The target is the ribonuclease P protein component from Capnocytophaga canimorsus.

Target sequence: MKTTDKAFGFPKSEKICSRKQIERLFTQGKKIQLFPLTLVYCSMNDFEQEVHFKVLMSVPKRNFKKAVHRNRIKRLMRENYRLQKQILEQIPDKYGFAFIFQGREMPDFKFVSERMKACFEKFIQEVS

Starting nanobody, numbered sequentially along the chain: QVQLVETGGGLVQPGGSLRLSCTASGFIFDIDVATWYRQAPGKQRELVAVIIEEYDIINYTDSVRGRFTISRDNTKNMVYLQMNSLKPEDTAVYYCNVFIDDSWGQGTQVTVSS

Here is the predicted structure of the unmutated complex.
């Protein structure tokens, strides 16, 4: 069975691109702040969301003025999400997530991994 | 800790205008999301306007659409709410929020009365 690529994929269907969902996240979302990450989450059960979770990644322009640096951080966050999202399989409801990088220095992969895992553990505790 | 100070409120006649300002001091804005809320006496705090610059989103509650304009000046760490064609039902304490912090300032009172 060749499921490795799909099991750890980050398909377009799992990425938030709806303006209404983005607005809901940033106006009604709850926050878990574990520096340098902030996880914002909001229930999406009332949307026509075909997947359990949709995610966006944000790196504030004020902290990183060059797009190449912001995109590198976003790639680190997406790679970490892709590898860790199976922890969320136990959650029955649909959610939207925003991961916001609050740090001012370039992170490494391991540091992002540890903080993202901690964010997900707290999320699971808060919604279970 | 971010400290938020709202200014620019006051007493104004119906049809008048006010410009509210919000200064964020302490830790500067870490994301490009700002909101204005208002709370009338005995009512829940309600969203008035939101700006999410990364996604080019600006939105308003229906009762103020076309009359109010949210804006930011990142060089001065300021958020504004331009309020035109004010009505008595706009009477409330107005609060800004810069999203990253759950803290609230004292707000600024807007009273629209003849």
């Amino acid at each position: 069975m060749k499921t490795t690529d799909k099991a750890f994929g980050f398909p377009k269907s799992e990425k938030i691109c709806s303006r209404k969902q983005i607005e809901r996240l940033f106006t009604q979302g709850k926050k878990i702040q574990l520096f340098p990450l902030t996880l914002v989450y909001c229930s999406m059960n009332d949307f026509e969301q075909e997947v359990h979770f949709k995610v966006l990644m944000s790196v504030p322009k004020r902290n990183f003025k060059k797009a190449v640096h912001r995109n590198r951080i976003k790639r680190l966050m997406r790679e970490n999400y892709r590898l860790q999202k199976q922890i969320l399989e136990q959650i029955p409801d649909k959610y939207g997530f925003a991961f916001i990088f609050q740090g001012r220095e370039m992170p490494d992969f391991k540091f992002v991994s540890e903080r993202m895992k901690a964010c997900f553990e707290k999320f699971i505790q808060e919604v279970s | 800790q971010v400290q938020l100070v709202e200014t620019g409120g006051g007493l104004v006649q119906p049809g008048g205008s006010l410009r509210l300002s919000c200064t964020a001091s302490g830790f500067i804005f870490d994301i490009d999301v700002a909101t204005w809320y208002r709370q009338a006496p005995g009512k829940q705090r309600e969203l008035v306007a939101v700006i999410i610059e990364e996604y080019d989103i600006i939105n308003y509650t229906d009762s103020v659409r076309g009359r109010f304009t949210i804006s930011r000046d990142n060089t001065k760490n300021m958020v504004y709410l331009q309020m035109n064609s004010l009505k008595p039902e706009d009477t409330a304490v107005y609060y800004c929020n810069v999203f990253i912090d759950d803290s609230w300032g004292q707000g600024t009172q807007v009273t629209v009365s003849s």

All structures and outcomes described here are unverified computational predictions, not measurements.

## Round 1: D30Q and F99S

The binder's D30, in CDR1, only grazed target P60, N63 and Q102. Its F99, in CDR3, packed against target F26, K31 and V40. Relative to the starting design, the two replacements neither raised nor lowered predicted affinity appreciably, and they were not kept. S99 lost the ring's contacts, but the binder shifted, bringing Q30 against target K61 and binder F29 against target R62 and N63. This rearrangement may have offset the loss.

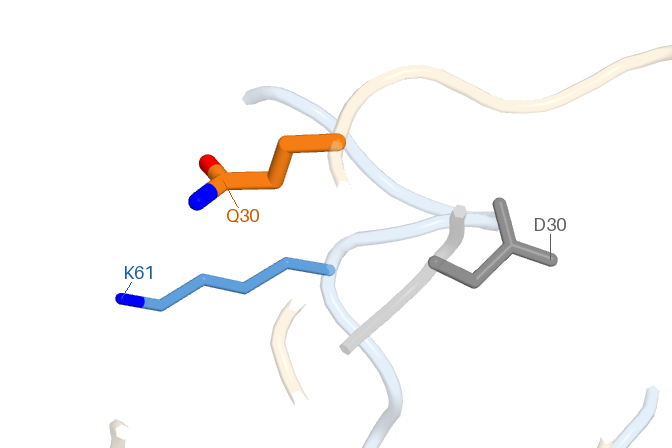
D30Q near target K61, with the old binder laid onto the new pose, the old side chain gray, the new one orange and target residues blue. These views use one predicted model apiece and draw its polar contacts as dashes; some don't hold up in repeat predictions, and the text doesn't count them.

## Round 2: D30N and I100L

Binder D30 was again replaced, along with CDR3's I100, which made a backbone hydrogen bond to target Q33. With both replacements in place, predicted binding rose, and this became the best design so far. N30 packed against target P60 and N63 and hydrogen-bonded to N63. L100 lay against target F26, T27, G29, K31 and V40. Leucine, branching farther from the backbone, may reach this patch more easily, though either replacement could have contributed.

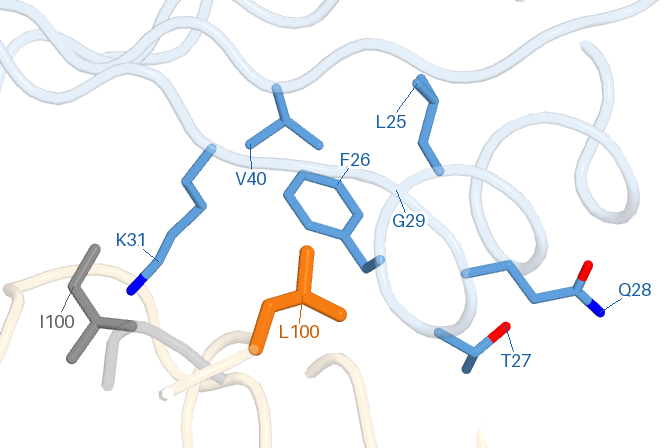
I100L beside target F26, T27, G29, K31 and V40, with the old binder laid onto the new pose.

## Round 3: D32G and D101S

Binder D32 formed a salt bridge with target R62, while binder D101 only brushed target K31. The variant was predicted to bind better than the best design so far and took its place. G32 had no steady target contact, and S101 remained at the fringe of K31. The contacts do not explain the gain, which came despite a lost salt bridge.

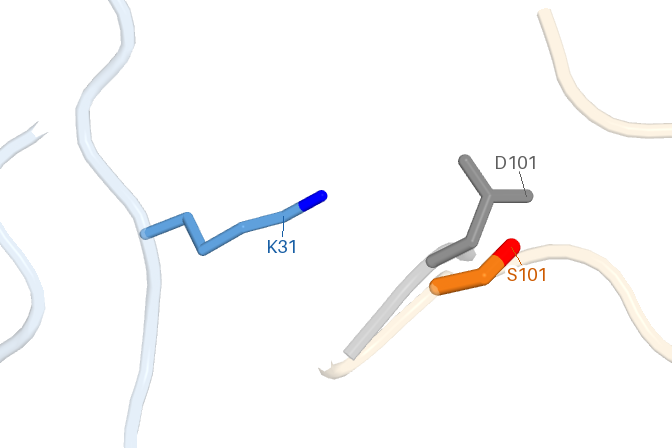
D101S near target K31.

## Round 4: F29G

Binder F29 by now made only glancing contact with target R62. Relative to the best design so far, F29G left predicted affinity about unchanged and was not kept. Glycine just skimmed target R62 and Q102, suggesting that the ring had contributed little.

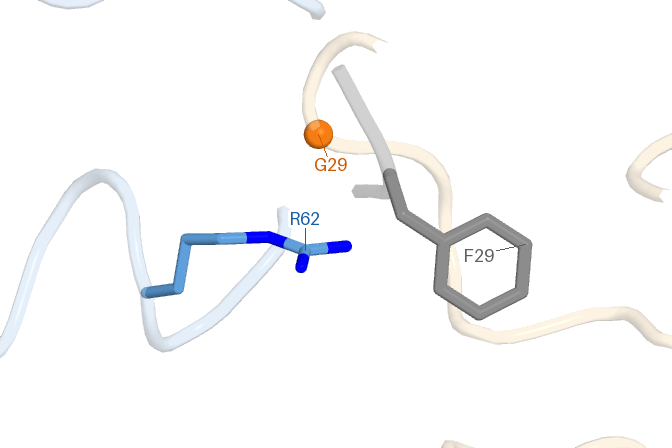
F29G near target R62.

## Round 5: E54L and Y55I

In CDR2, E54 hydrogen-bonded to target S58, and Y55 packed against target I22 and L56. With these replacements in place, predicted binding fell far below the best design so far, and both were dropped. L54 reached target F26 and I100 but could not form the hydrogen bond. I55 kept I22 and lost L56, while binder I31 and I52 also lost packing. The added hydrophobic contact apparently did not make up for these losses.

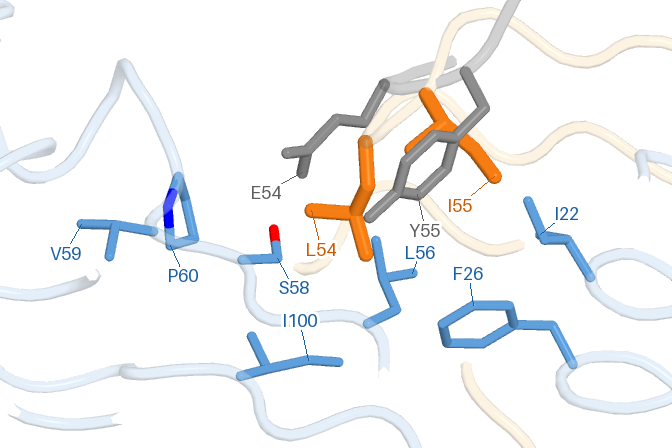
Y55I and E54L among target I22, F26, L56, S58 and I100.

## Round 6: I31L and L100F

Binder I31 rested on target F26 and I100, and binder L100 covered target F26, T27, G29, K31 and V40. The variant was predicted to bind worse than the best design so far and was set aside. L31 kept the same partners, whereas F100 lost T27 and G29. A flat ring may fit there less well than leucine, although its effect was not isolated.

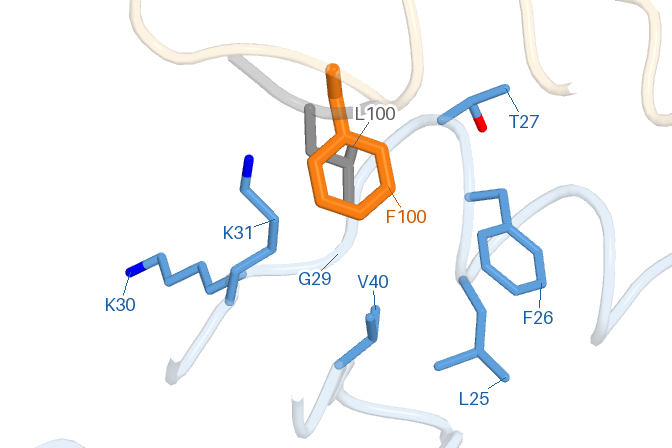
L100F beside target F26, T27, G29, K31 and V40.

## Round 7: Y55D and L100D

Binder Y55 lay against target I22 and L56, and L100 occupied the patch between target F26 and V40. Relative to the best design so far, the replacements lowered predicted affinity sharply and were discarded. D55 scarcely reached L56, and D100 traded its packing for a hydrogen bond to target Q33. Short, charged side chains probably suited these largely nonpolar surfaces poorly.

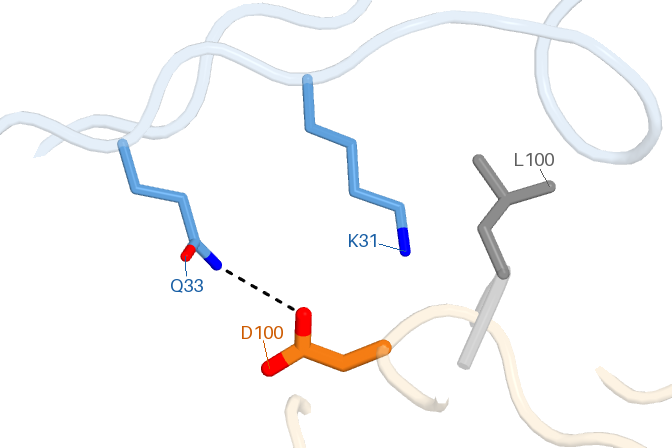
L100D near target K31 and Q33, with the old binder laid onto the new pose.

## Round 8: F99W and L100N

Binder F99 packed against target F26, K31, T38, V40 and I100, with L100 beside it sharing F26, K31 and V40. With both replaced, predicted binding fell steeply, so the best design so far stood. W99 kept the packing partners but lost a backbone hydrogen bond to K31, and N100 hardly met the target. Losing leucine's packing was a plausible cause, though the bulkier ring may also have hurt.

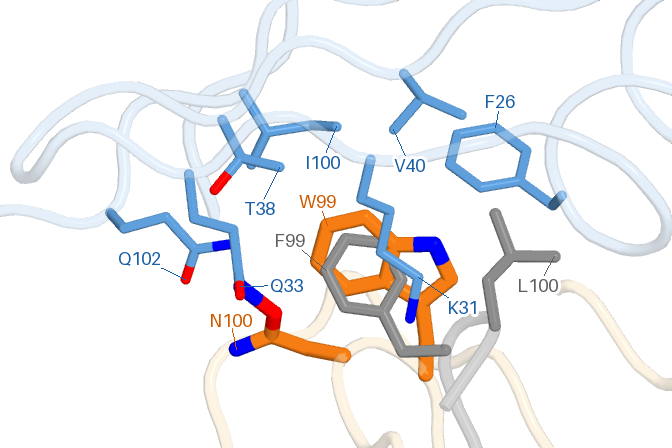
F99W and L100N near target F26, K31, T38, V40 and I100.

## Round 9: I52N and L100I

Binder I52, in CDR2, packed against target I22 and F26, while L100 also lay against F26. The variant was predicted to be far worse than the best design so far and was dropped. No reliable pose emerged, so its contacts were unknown. Since the starting design had docked with isoleucine at 100, the polar N52 was a suspect, but it was not tested alone.

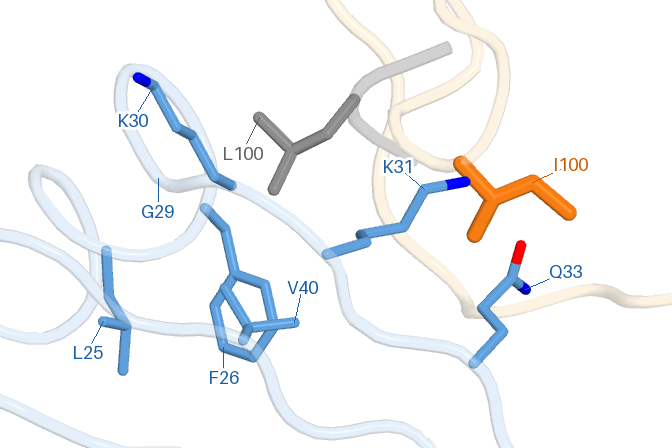
L100I near target F26, G29, K31 and V40, with the variant laid onto the earlier design's pose.

## Round 10: I52R and I57Q

Binder I52 touched target I22 and F26, and binder I57 touched target R19 and I22. Relative to the best design so far, the pair greatly lowered predicted affinity and was not kept. Again the binder could not be placed with confidence. Both replacements put polar groups where isoleucines had covered I22, and arginine may also have been repelled by R19.

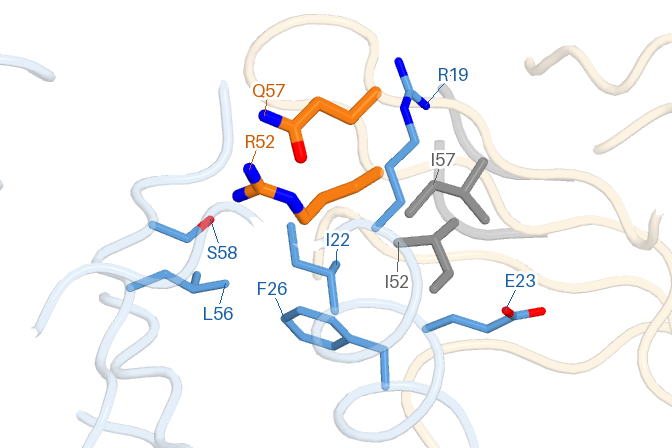
I52R and I57Q near target R19, I22, E23 and F26.

## Round 11: F29D

Binder F29 sat at the edge of the interface, grazing target R62. With F29D in place, predicted binding rose, giving a new best design so far. D29 had no steady target contact, but binder I31 moved from target F26 to P60, binder E54 also gained P60, and N30 packed against target N63. Because glycine had made little difference, removing the ring seemed insufficient as an explanation. Aspartate may have resettled the loop or been attracted to nearby basic residues.

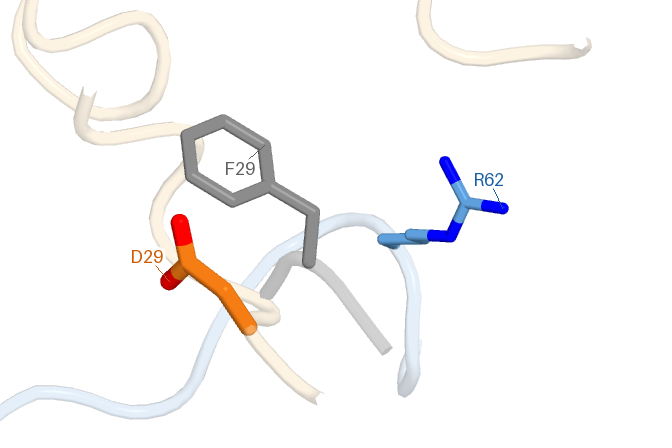
F29D near target R62.

## Round 12: I57M and F99N

Binder I57 lay against target R19 and I22, and F99 against target F26, K31, T38, V40 and I100. The variant was predicted to bind worse than the best design so far and was discarded. M57 kept both partners, but N99 retained only the backbone hydrogen bond to K31. Binder D29 gained a salt bridge to K31, while N30 and I31 lost contacts. The missing aromatic packing probably contributed.

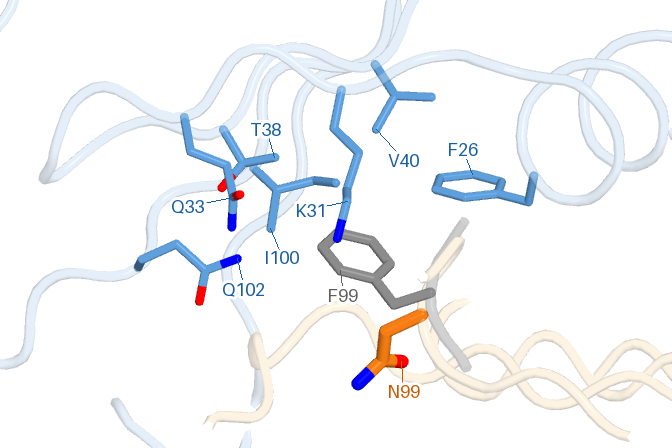
F99N beside target F26, K31, T38, V40 and I100.

## Round 13: Y55K and F99Q

Binder Y55 packed against target I22 and L56 and now hydrogen-bonded to target S58, while F99 covered the patch around target V40. Relative to the best design so far, the replacements lowered predicted affinity and were not kept. K55 touched only I22, and Q99 held only the backbone bond to target K31. These polar chains apparently could not replace the rings' broad contact.

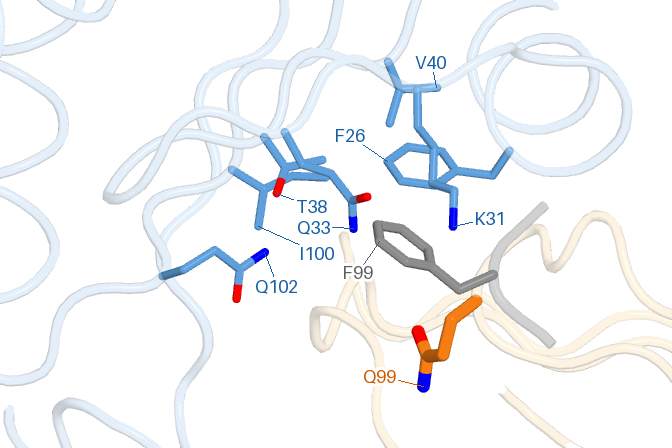
F99Q beside target F26, K31, T38, V40 and I100.

## Round 14: V33A and Y55F

Binder V33 touched target F26, and Y55 met target I22, L56 and S58. With both replacements in place, predicted binding stayed about level, and the best design so far remained. A33 lost steady contact. F55 gave up the S58 hydrogen bond but packed against I22, L56 and F26. The ring seemed more important than its hydroxyl, although gains and losses may have cancelled.

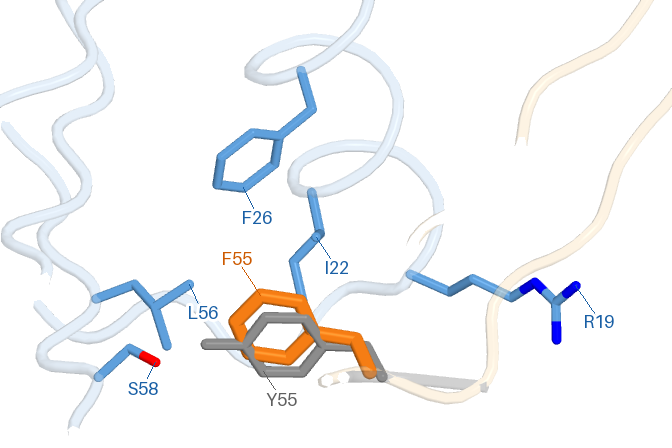
Y55F among target I22, F26, L56 and S58.

## Round 15: N30D and V50Y

Binder N30 packed against target P60 and N63 and hydrogen-bonded to N63 and Q102. V50, in CDR2, rested on target E23 and T27. The variant was predicted to be roughly equivalent to the best design so far and was not kept. D30 exchanged the Q102 bond for a salt bridge to target R104, and Y50 added a hydrogen bond to E23. Binder I52 and N59 lost packing on target I22 and E23, respectively, perhaps offsetting these additions.

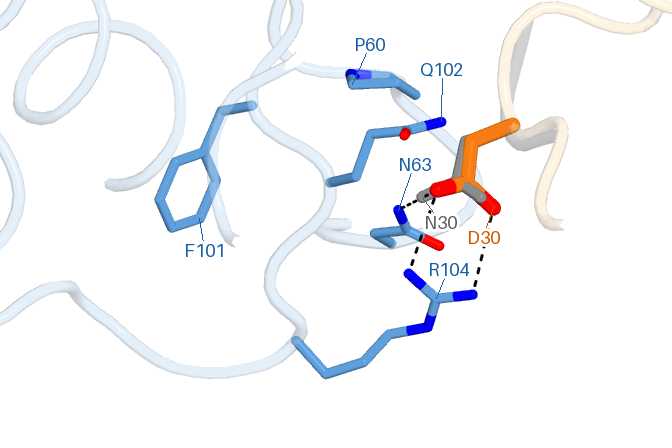
N30D near target P60, N63, Q102 and R104.

## The best design and what the predictions favor

The best design overall came from round 11 and carried F29D, D30N, D32G, I100L and D101S. Its interface was modelled with confidence, and it was predicted to bind far better than the start.

Final sequence: QVQLVETGGGLVQPGGSLRLSCTASGFIDNIGVATWYRQAPGKQRELVAVIIEEYDIINYTDSVRGRFTISRDNTKNMVYLQMNSLKPEDTAVYYCNVFLSDSWGQGTQVTVSS

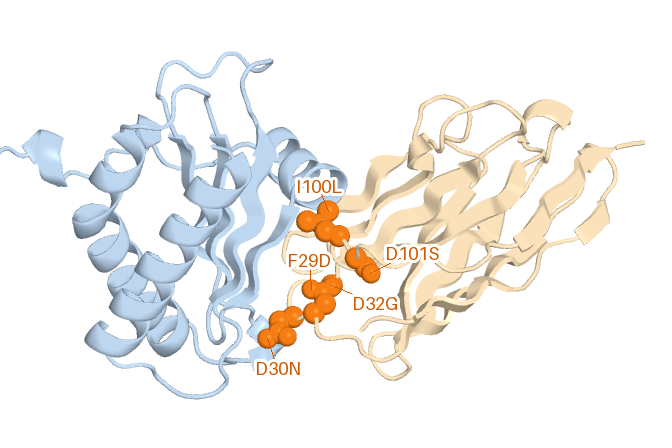
The whole final complex, with the target pale blue, the binder pale orange and side chains that differ from the start as orange spheres.

The predictions favor nonpolar coverage of the target surface around F26, from two sides. In CDR3, they favor leucine at 100 and phenylalanine at 99, together covering target F26, T27, K31, T38 and V40. In CDR2, they favor isoleucine at 52, a hydrophobic residue at 57 and an aromatic ring at 55, all gathered around target I22. Most of this evidence came from paired replacements, so individual contributions remain uncertain.

At the rim, the favored design had an aspartate at binder 29, small neutral residues at 32 and 101, and polar residues at 30 and 54 near target P60. Positions 33 and 50 appeared more tolerant. The predictions argue against polar or charged replacements at 52, 55, 100 and, in this pose, 99. They also caution against designing by salt bridges alone, since new ones accompanied no net gain and one was lost in an improving round.